Designing a nanobody against a MobA-like protein from Coprothermobacter

Let's begin with an isoleucine. It sits on a loop of our target, a MobA-like NTP transferase domain-containing protein from Coprothermobacter, and the starting nanobody gathers side chains from CDR1, CDR2 and its framework around it. All structures and binding effects here come from computation, and only experiments could confirm them.

The target sequence is: MASSTAVVILCGGVSRRLGVSKALLQVKGKPLFKVVEENLSPLGLPVYLVSKVPFESGEIPLILDIFEADTPLAGVLTALSTLQYQNYLFTAVDMPVLPKEAVVPLLEYHCEHESSVFYSINGFLQPFPSLVQSSVVNHILTCYQHRFYKLTEVFSSIPHVLLPFMGDPNVFLNVNTWKDWEGFNSSAPNYCPMHEHFA

The starting nanobody is: QVQLQESGGGLVQAGGSLRLSCAASGNINDDWTVGWYRQAPGKEREFVAGINDLGTGYADSVKGRFTISRDNAKNTVYLQMNSLKPEDTAVYYCAAQRKGSTPIYWGQGTQVTVSS

The predicted pose of the binder on its target:
């Protein structure tokens, strides 16, 4: 029987800089959560939002994260402990340019290896996007309870395979980095560093 | 479907206590996540406290002063609010979401007013 997989968009809580959830930031005339959902909806997988704050999400189901720590690990734990899929494709809501083609290899590599799958870039594990098996929920809970919140360390400590990322790393730009990349007419064109998504 | 009814709000002086109740029309048990949220005039609704089978969580602004608890026999979740401050003045809402299900059920809210 094929494994069941859901897409989970981690929205976090209220941004101190914005005063509201990042999920509601307007990008291309839409809320950011809608931009990210639309990029990934062609996968044909169920899509969920995980958020510490309630907001109007239309037809996209919103799952409440009641864990107190302000960390993406809380959102990962919420999905793993609340939803009943065998695997989860996680992404952060602040990655507005992530296309389905950048996540399909995670799904394919999982099918081949039957394992959690993370991209590596220059030897470093990328926490998002990621494919995480539900079987690791107790390990994630233990990490959370001991306040081990750094996702690269937590994900390195579960059974997994690394998949070297071979595409254009700009698909992983966060919303602030993406705006700088689009808006700069500087003398030194810059790709924003991908490792900023990992801290 | 589940209907939620908040009660226990009111006017209280700073430093006082209130206990809010969220009573459900149906069975709400360990399979449910239940949360308290609040909305002050002109502000967004914010998380206060939550409870599920993995434990409890609190917003930083209320930690140490508020306690969430559940009485499965009464299908009721409580928010004990101690050491109340004027900043706690808001409409308080409860919400419930069953594990493995997507609908979120909301109560209609109860007013808490803390006077100095």
């Amino acid at each position: 029987m094929a494994s069941s997989t859901a897409v989970v968009i981690l929205c976090g809580g209220v941004s101190r800089r914005l005063g509201v959830s990042k999920a509601l930031l307007q990008v291309k005339g839409k809320p950011l959560f809608k931009v990210v959902e639309e990029n990934l909806s062609p996968l044909g997988l169920p899509v969920y939002l995980v958020s510490k704050v309630p907001f109007e999400s239309g037809e996209i189901p919103l799952i409440l994260d009641i864990f107190e720590a302000d960390t993406p690990l809380a959102g990962v734990l919420t999905a793993l402990s609340t939803l009943q899929y065998q695997n989860y494709l996680f992404t952060a809501v602040d990655m507005p340019v992530l296309p389905k083609e950048a996540v399909v290899p995670l799904l394919e590599y999982h099918c081949e290896h039957e394992s959690s799958v993370f991209y590596s870039i220059n030897g470093f594990l990328q926490p998002f996007p990621s494919l995480v098996q539900s079987s690791v929920v107790n390990h994630i809970l233990t990490c959370y309870q001991h306040r081990f919140y750094k996702l690269t360390e937590v994900f390195s400590s579960i059974p997994h395979v690394l998949l070297p990322f071979m595409g254009d790393p700009n698909v992983f730009l966060n919303v602030n980095t993406w705006k700088d990349w689009e808006g700069f007419n500087s003398s030194a064109p810059n790709y924003c560093p991908m490792h900023e998504h990992f801290a | 479907q589940v209907q939620l009814q908040e009660s226990g709000g009111g006017l209280v002086q700073a430093g006082g206590s209130l206990r809010l109740s969220c009573a459900a029309s149906g069975n709400i048990n360990d399979d449910w996540t239940v949360g308290w949220y609040r909305q002050a005039p002109g502000k967004e609704r914010e998380f206060v406290a939550g409870i599920n089978d993995l434990g409890t969580g609190y917003a930083d602004s209320v930690k140490g002063r508020f306690t969430i608890s559940r009485d499965n026999a009464k299908n009721t979740v409580y928010l004990q609010m101690n050491s109340l401050k004027p900043e706690d003045t808001a409409v308080y809402y409860c919400a419930a979401q069953r594990k493995g299900s997507t609908p979120i059920y909301w109560g209609q809210g109860t007013q808490v007013t803390v006077s100095s």

We number each chain sequentially, without an antibody numbering scheme. That isoleucine is the target's Ile66, and the binder meets it with Thr33, Phe47 and Asn52. The binder's CDR3 lies along the target strand from Leu62 to Leu64 and reaches helical Thr82. Every change is made in the binder, on the best design so far, which we call the parent sequence.

1. Here T33S, Y58F and T102A together sharply lower predicted binding. In the parent sequence, Thr33 of CDR1 rests against target Ile66, Tyr58 of CDR2 grazes target Glu68, and Thr102 of CDR3 sits against target Tyr48 and Pro61. The variant has no reliable placement on the target. Trimming both threonines may remove useful packing, but we cannot single out a change.

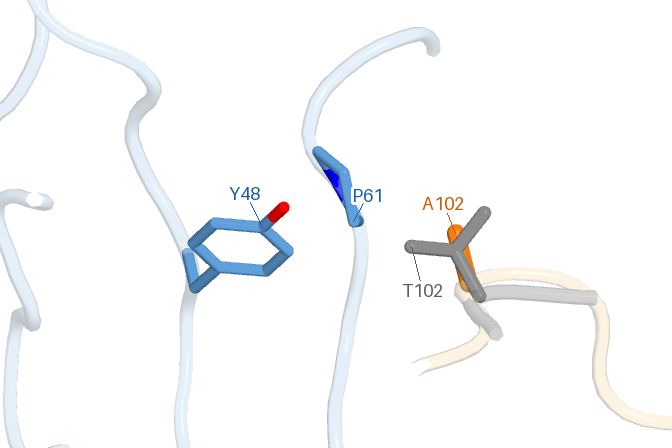
T102A, laid onto the earlier design's pose near target Tyr48 and Pro61, with the old side chain gray, the new one orange and target residues blue. These views use one predicted model apiece and draw its polar contacts as dashes; the description keeps to bonds found in a majority of the models.

2. G57F appears, in the model, to impair binding severely. Gly57 of CDR2 only brushes target Ile66 and Glu68, and with phenylalanine no convincing complex forms. The ring may not fit, or the loop may need glycine's flexibility.

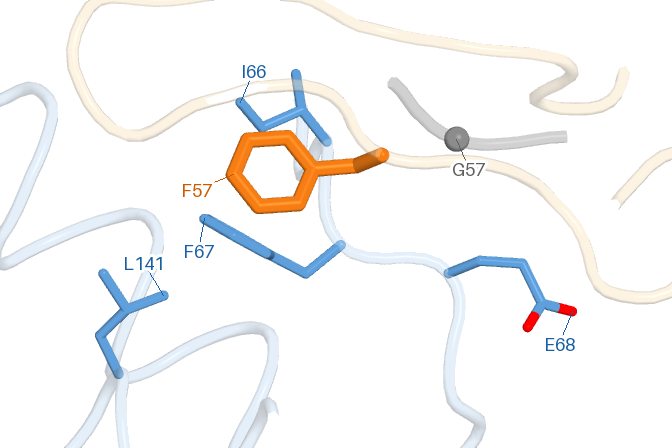
G57F beside target Ile66, Phe67, Glu68 and Leu141.

3. The Q97W form is predicted to grip the target far less tightly. Gln97 of CDR3 hydrogen-bonds to the backbone of target Leu62 and Leu64 while lying against Ile63. Tryptophan leaves the binding position uncertain, probably because its bulky ring cannot reproduce the way an amide both donates and accepts hydrogen bonds along a strand.

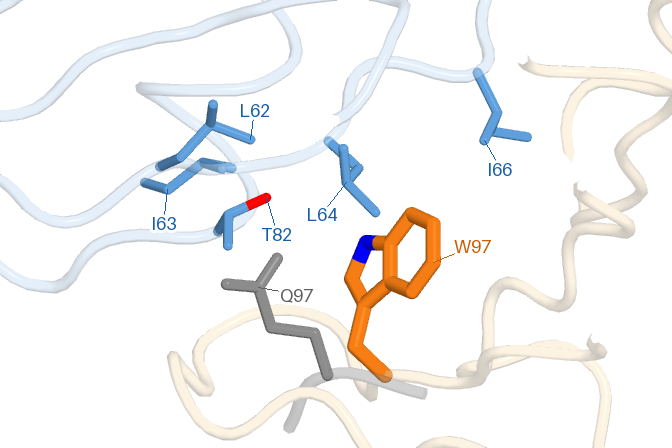
Q97W with target Leu62, Ile63, Leu64, Ile66 and Thr82.

4. Here Y58H greatly raises predicted binding. Histidine, like tyrosine, makes only a glancing contact with target Glu68, so the local contacts do not explain the size of the gain. Nearby in CDR2, the binder's Leu54 now meets target Leu141, which may reflect a slight resettling of the loop. His58 joins the parent sequence.

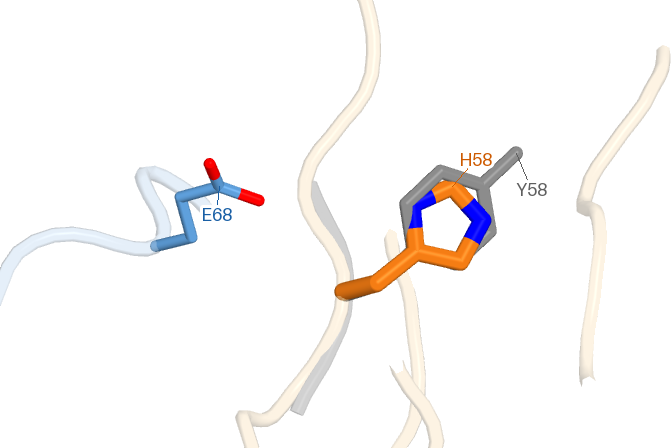
Y58H next to target Glu68.

5. I51Y, K99R and I104L together appear to impair modelled binding badly. Ile51 of CDR2 skims target Ile66, while in CDR3 Lys99 leans on target Thr82 and Ile104 on target Leu62 and Leu64. The variant finds no dependable pose. Two of these changes look conservative, but we cannot tell which of the three does the harm.

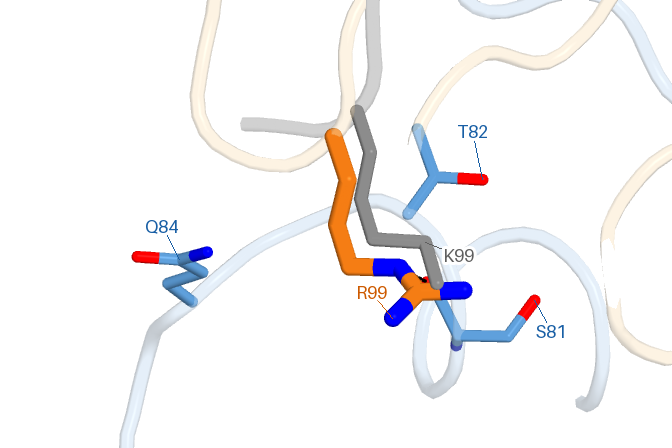
K99R near target Ser81, Thr82 and Gln84.

6. The H58L form is expected to grip the target much less tightly. Leucine grazes target Glu68 just as histidine does, so the contacts offer no explanation. A purely nonpolar side chain may be a poorer neighbour for that carboxylate.

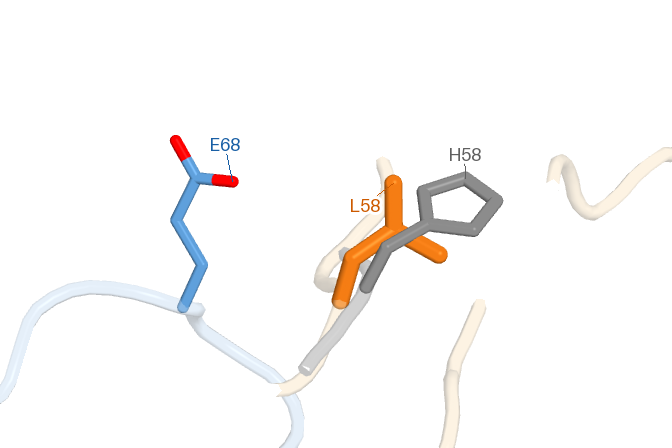
H58L next to target Glu68.

7. Here G50I, I51E and I104T lower predicted binding steeply. Gly50 and Ile51 of CDR2 lightly touch target Ile66, and Ile104 covers target Leu62 and Leu64. After the changes, the binder cannot be placed with confidence. Added bulk, a new charge and lost hydrophobic surface are all plausible causes.

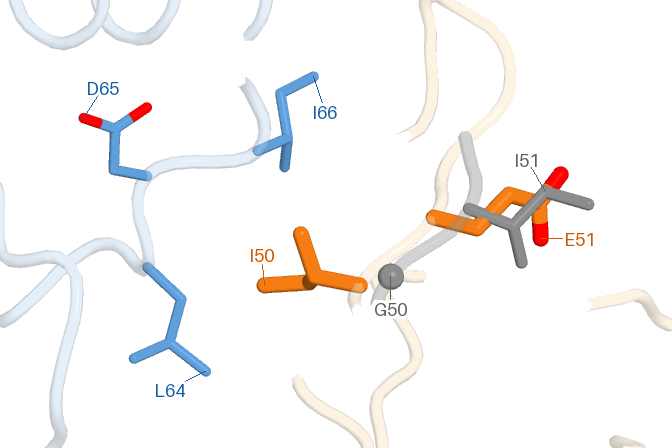
G50I and I51E near target Leu64, Asp65 and Ile66.

8. K99H appears to impair computed binding substantially. Histidine still lies against target Thr82, but the pose shifts. The binder's Leu54 leaves target Leu141, its Thr102 leaves target Tyr48, and its Ile104 leaves target Leu62. Perhaps the rigid ring fits less easily than a flexible lysine. Notice that a residue can keep its own contact while others lose theirs.

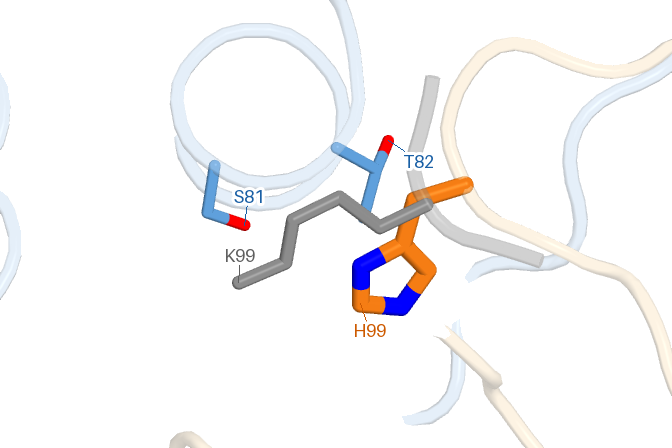
K99H beside target Ser81 and Thr82.

9. The form carrying T33G, G57P and G100V is predicted to grip far less tightly. It removes the Thr33 side chain from target Ile66, stiffens CDR2 beside target Ile66 and Glu68, and adds a branched side chain where Gly100 forms a backbone-to-backbone hydrogen bond with target Thr82. No trustworthy pose remains, and any of these changes could be responsible.

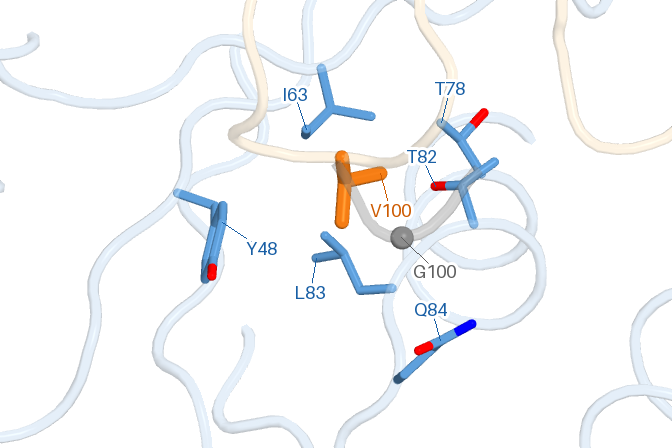
G100V, laid onto the earlier design's pose, with target Tyr48, Ile63, Thr78, Thr82, Leu83 and Gln84.

10. Here N52R raises predicted binding. Asn52 of CDR2 packs against target Ile66 alone. Arginine keeps that contact, adds target Phe67, and hydrogen-bonds to target Ser81, including its backbone, and to Thr82. Its long stem and polar tip seem well suited to spanning a hydrophobic loop and the hydroxyls of a helix. Arg52 enters the parent sequence.

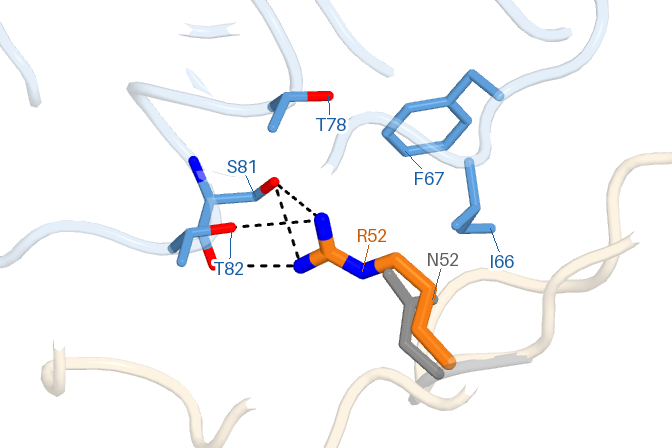
N52R among target Ile66, Phe67, Thr78, Ser81 and Thr82.

11. G50R appears, by prediction, to impair binding heavily. Gly50 lies just within reach of target Ile66, and arginine here leaves no credible complex. Unlike position 52, this spot may have no room for a long side chain.

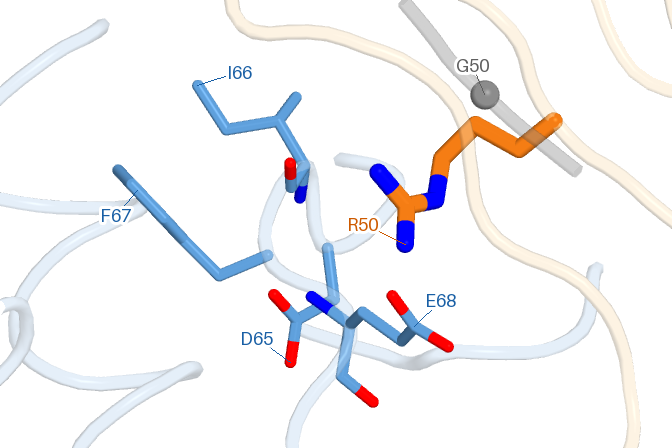
G50R near target Asp65, Ile66, Phe67 and Glu68.

12. The H58Y form is expected to grip the target about as tightly as the parent sequence. With Arg52 present, the backbone at position 58 hydrogen-bonds to target Glu68 whichever ring it carries. Histidine's earlier advantage therefore seems to depend on the surrounding sequence. We keep His58.

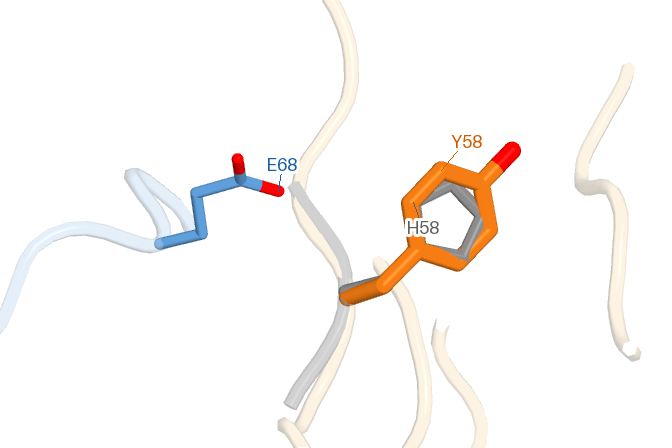
H58Y next to target Glu68.

13. Here G100Y, S101H and P103D, all in CDR3, together raise predicted binding. Tyr100 preserves the backbone hydrogen bond with target Thr82 and adds packing against target Thr82, Leu83 and Gln84. His101, like the serine, only brushes target Ile63, and position 103 makes no lasting contact before or after. Elsewhere, the binder's Gln97 gains packing on target Leu64, while Arg52 loses its hydrogen bond to target Thr82 and Lys99 loosens from that residue. The tyrosine's broad ring is a tempting explanation, but no design isolates it. All three changes are carried forward.

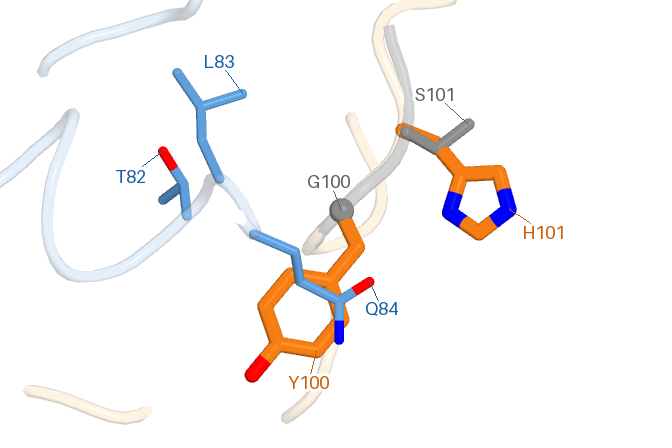
G100Y and S101H with target Thr82, Leu83 and Gln84.

14. R52N, H58Y and K99R together appear to impair modelled binding. Asn52 holds on to target Ile66 but gives up target Phe67 and the hydrogen bonds to Ser81. Position 58 loses its backbone bond to target Glu68, while Arg99 settles against target Thr82, which lysine only grazes. Losing Arg52 is a likely contributor, given design 10, though the effects are not separated here.

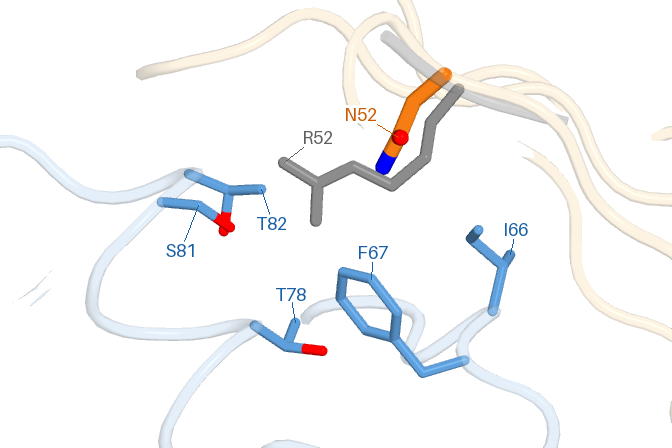
R52N among target Ile66, Phe67, Thr78, Ser81 and Thr82.

15. The G50T form is predicted to grip the target far less tightly. Even this modest side chain, replacing a glycine that skirts target Ile66, leaves the binder without a reliable pose. Together with the isoleucine and arginine variants, this suggests that position 50 has very little space, or needs glycine's backbone freedom.

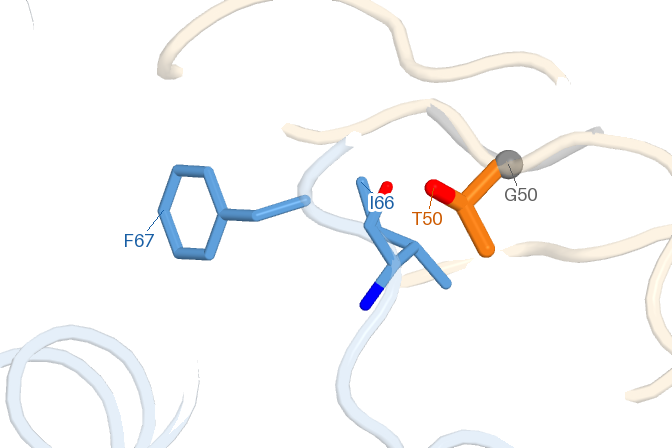
G50T, laid onto the earlier design's pose, near target Ile66 and Phe67.

The best overall is design 13, which carries N52R, Y58H, G100Y, S101H and P103D. Its interface is modelled with confidence, and its predicted binding is far better than that of the starting nanobody.

Its sequence is: QVQLQESGGGLVQAGGSLRLSCAASGNINDDWTVGWYRQAPGKEREFVAGIRDLGTGHADSVKGRFTISRDNAKNTVYLQMNSLKPEDTAVYYCAAQRKYHTDIYWGQGTQVTVSS

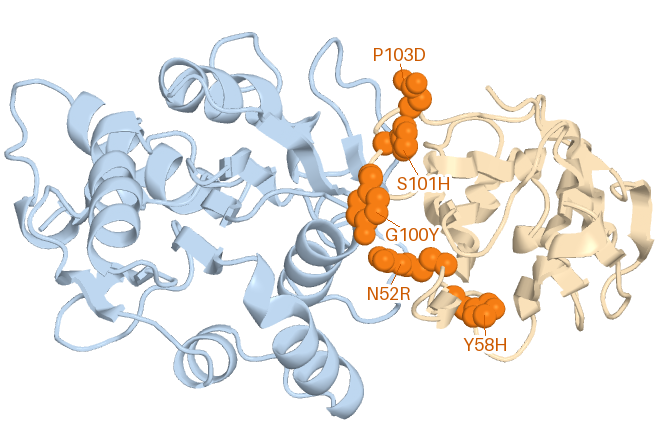
The whole final complex, with the target pale blue, the binder pale orange and side chains that differ from the start as orange spheres.

So what does this target want? The predictions favor close packing around its Ile66 and Phe67, supplied by the binder's Thr33, Phe47, Leu54 and a long, polar-tipped Arg52 that also reaches target Ser81. Along the target strand from Leu62 to Leu64, they favor an amide at binder position 97 to pair with the backbone, with hydrophobic Ile104 alongside. The binder's Thr102 covers target Tyr48 and Pro61, and its framework residues Tyr37, Arg45 and Trp106 cover target Pro54.

At target Thr82, the favored design keeps a backbone hydrogen bond from position 100 and lays a tyrosine there, introduced together with His101 and Asp103. At target Glu68, it offers a salt bridge from the binder's Lys63 and a polar ring at position 58, where histidine does at least as well as tyrosine.

The predictions argue against replacing the binder's glycines at 50 and 57, and against leucine at 58, tryptophan at 97 or histidine at 99. In these models, a glycine close to the target is not always spare room, so keep the tight spots small and add reach where a side chain has partners to meet.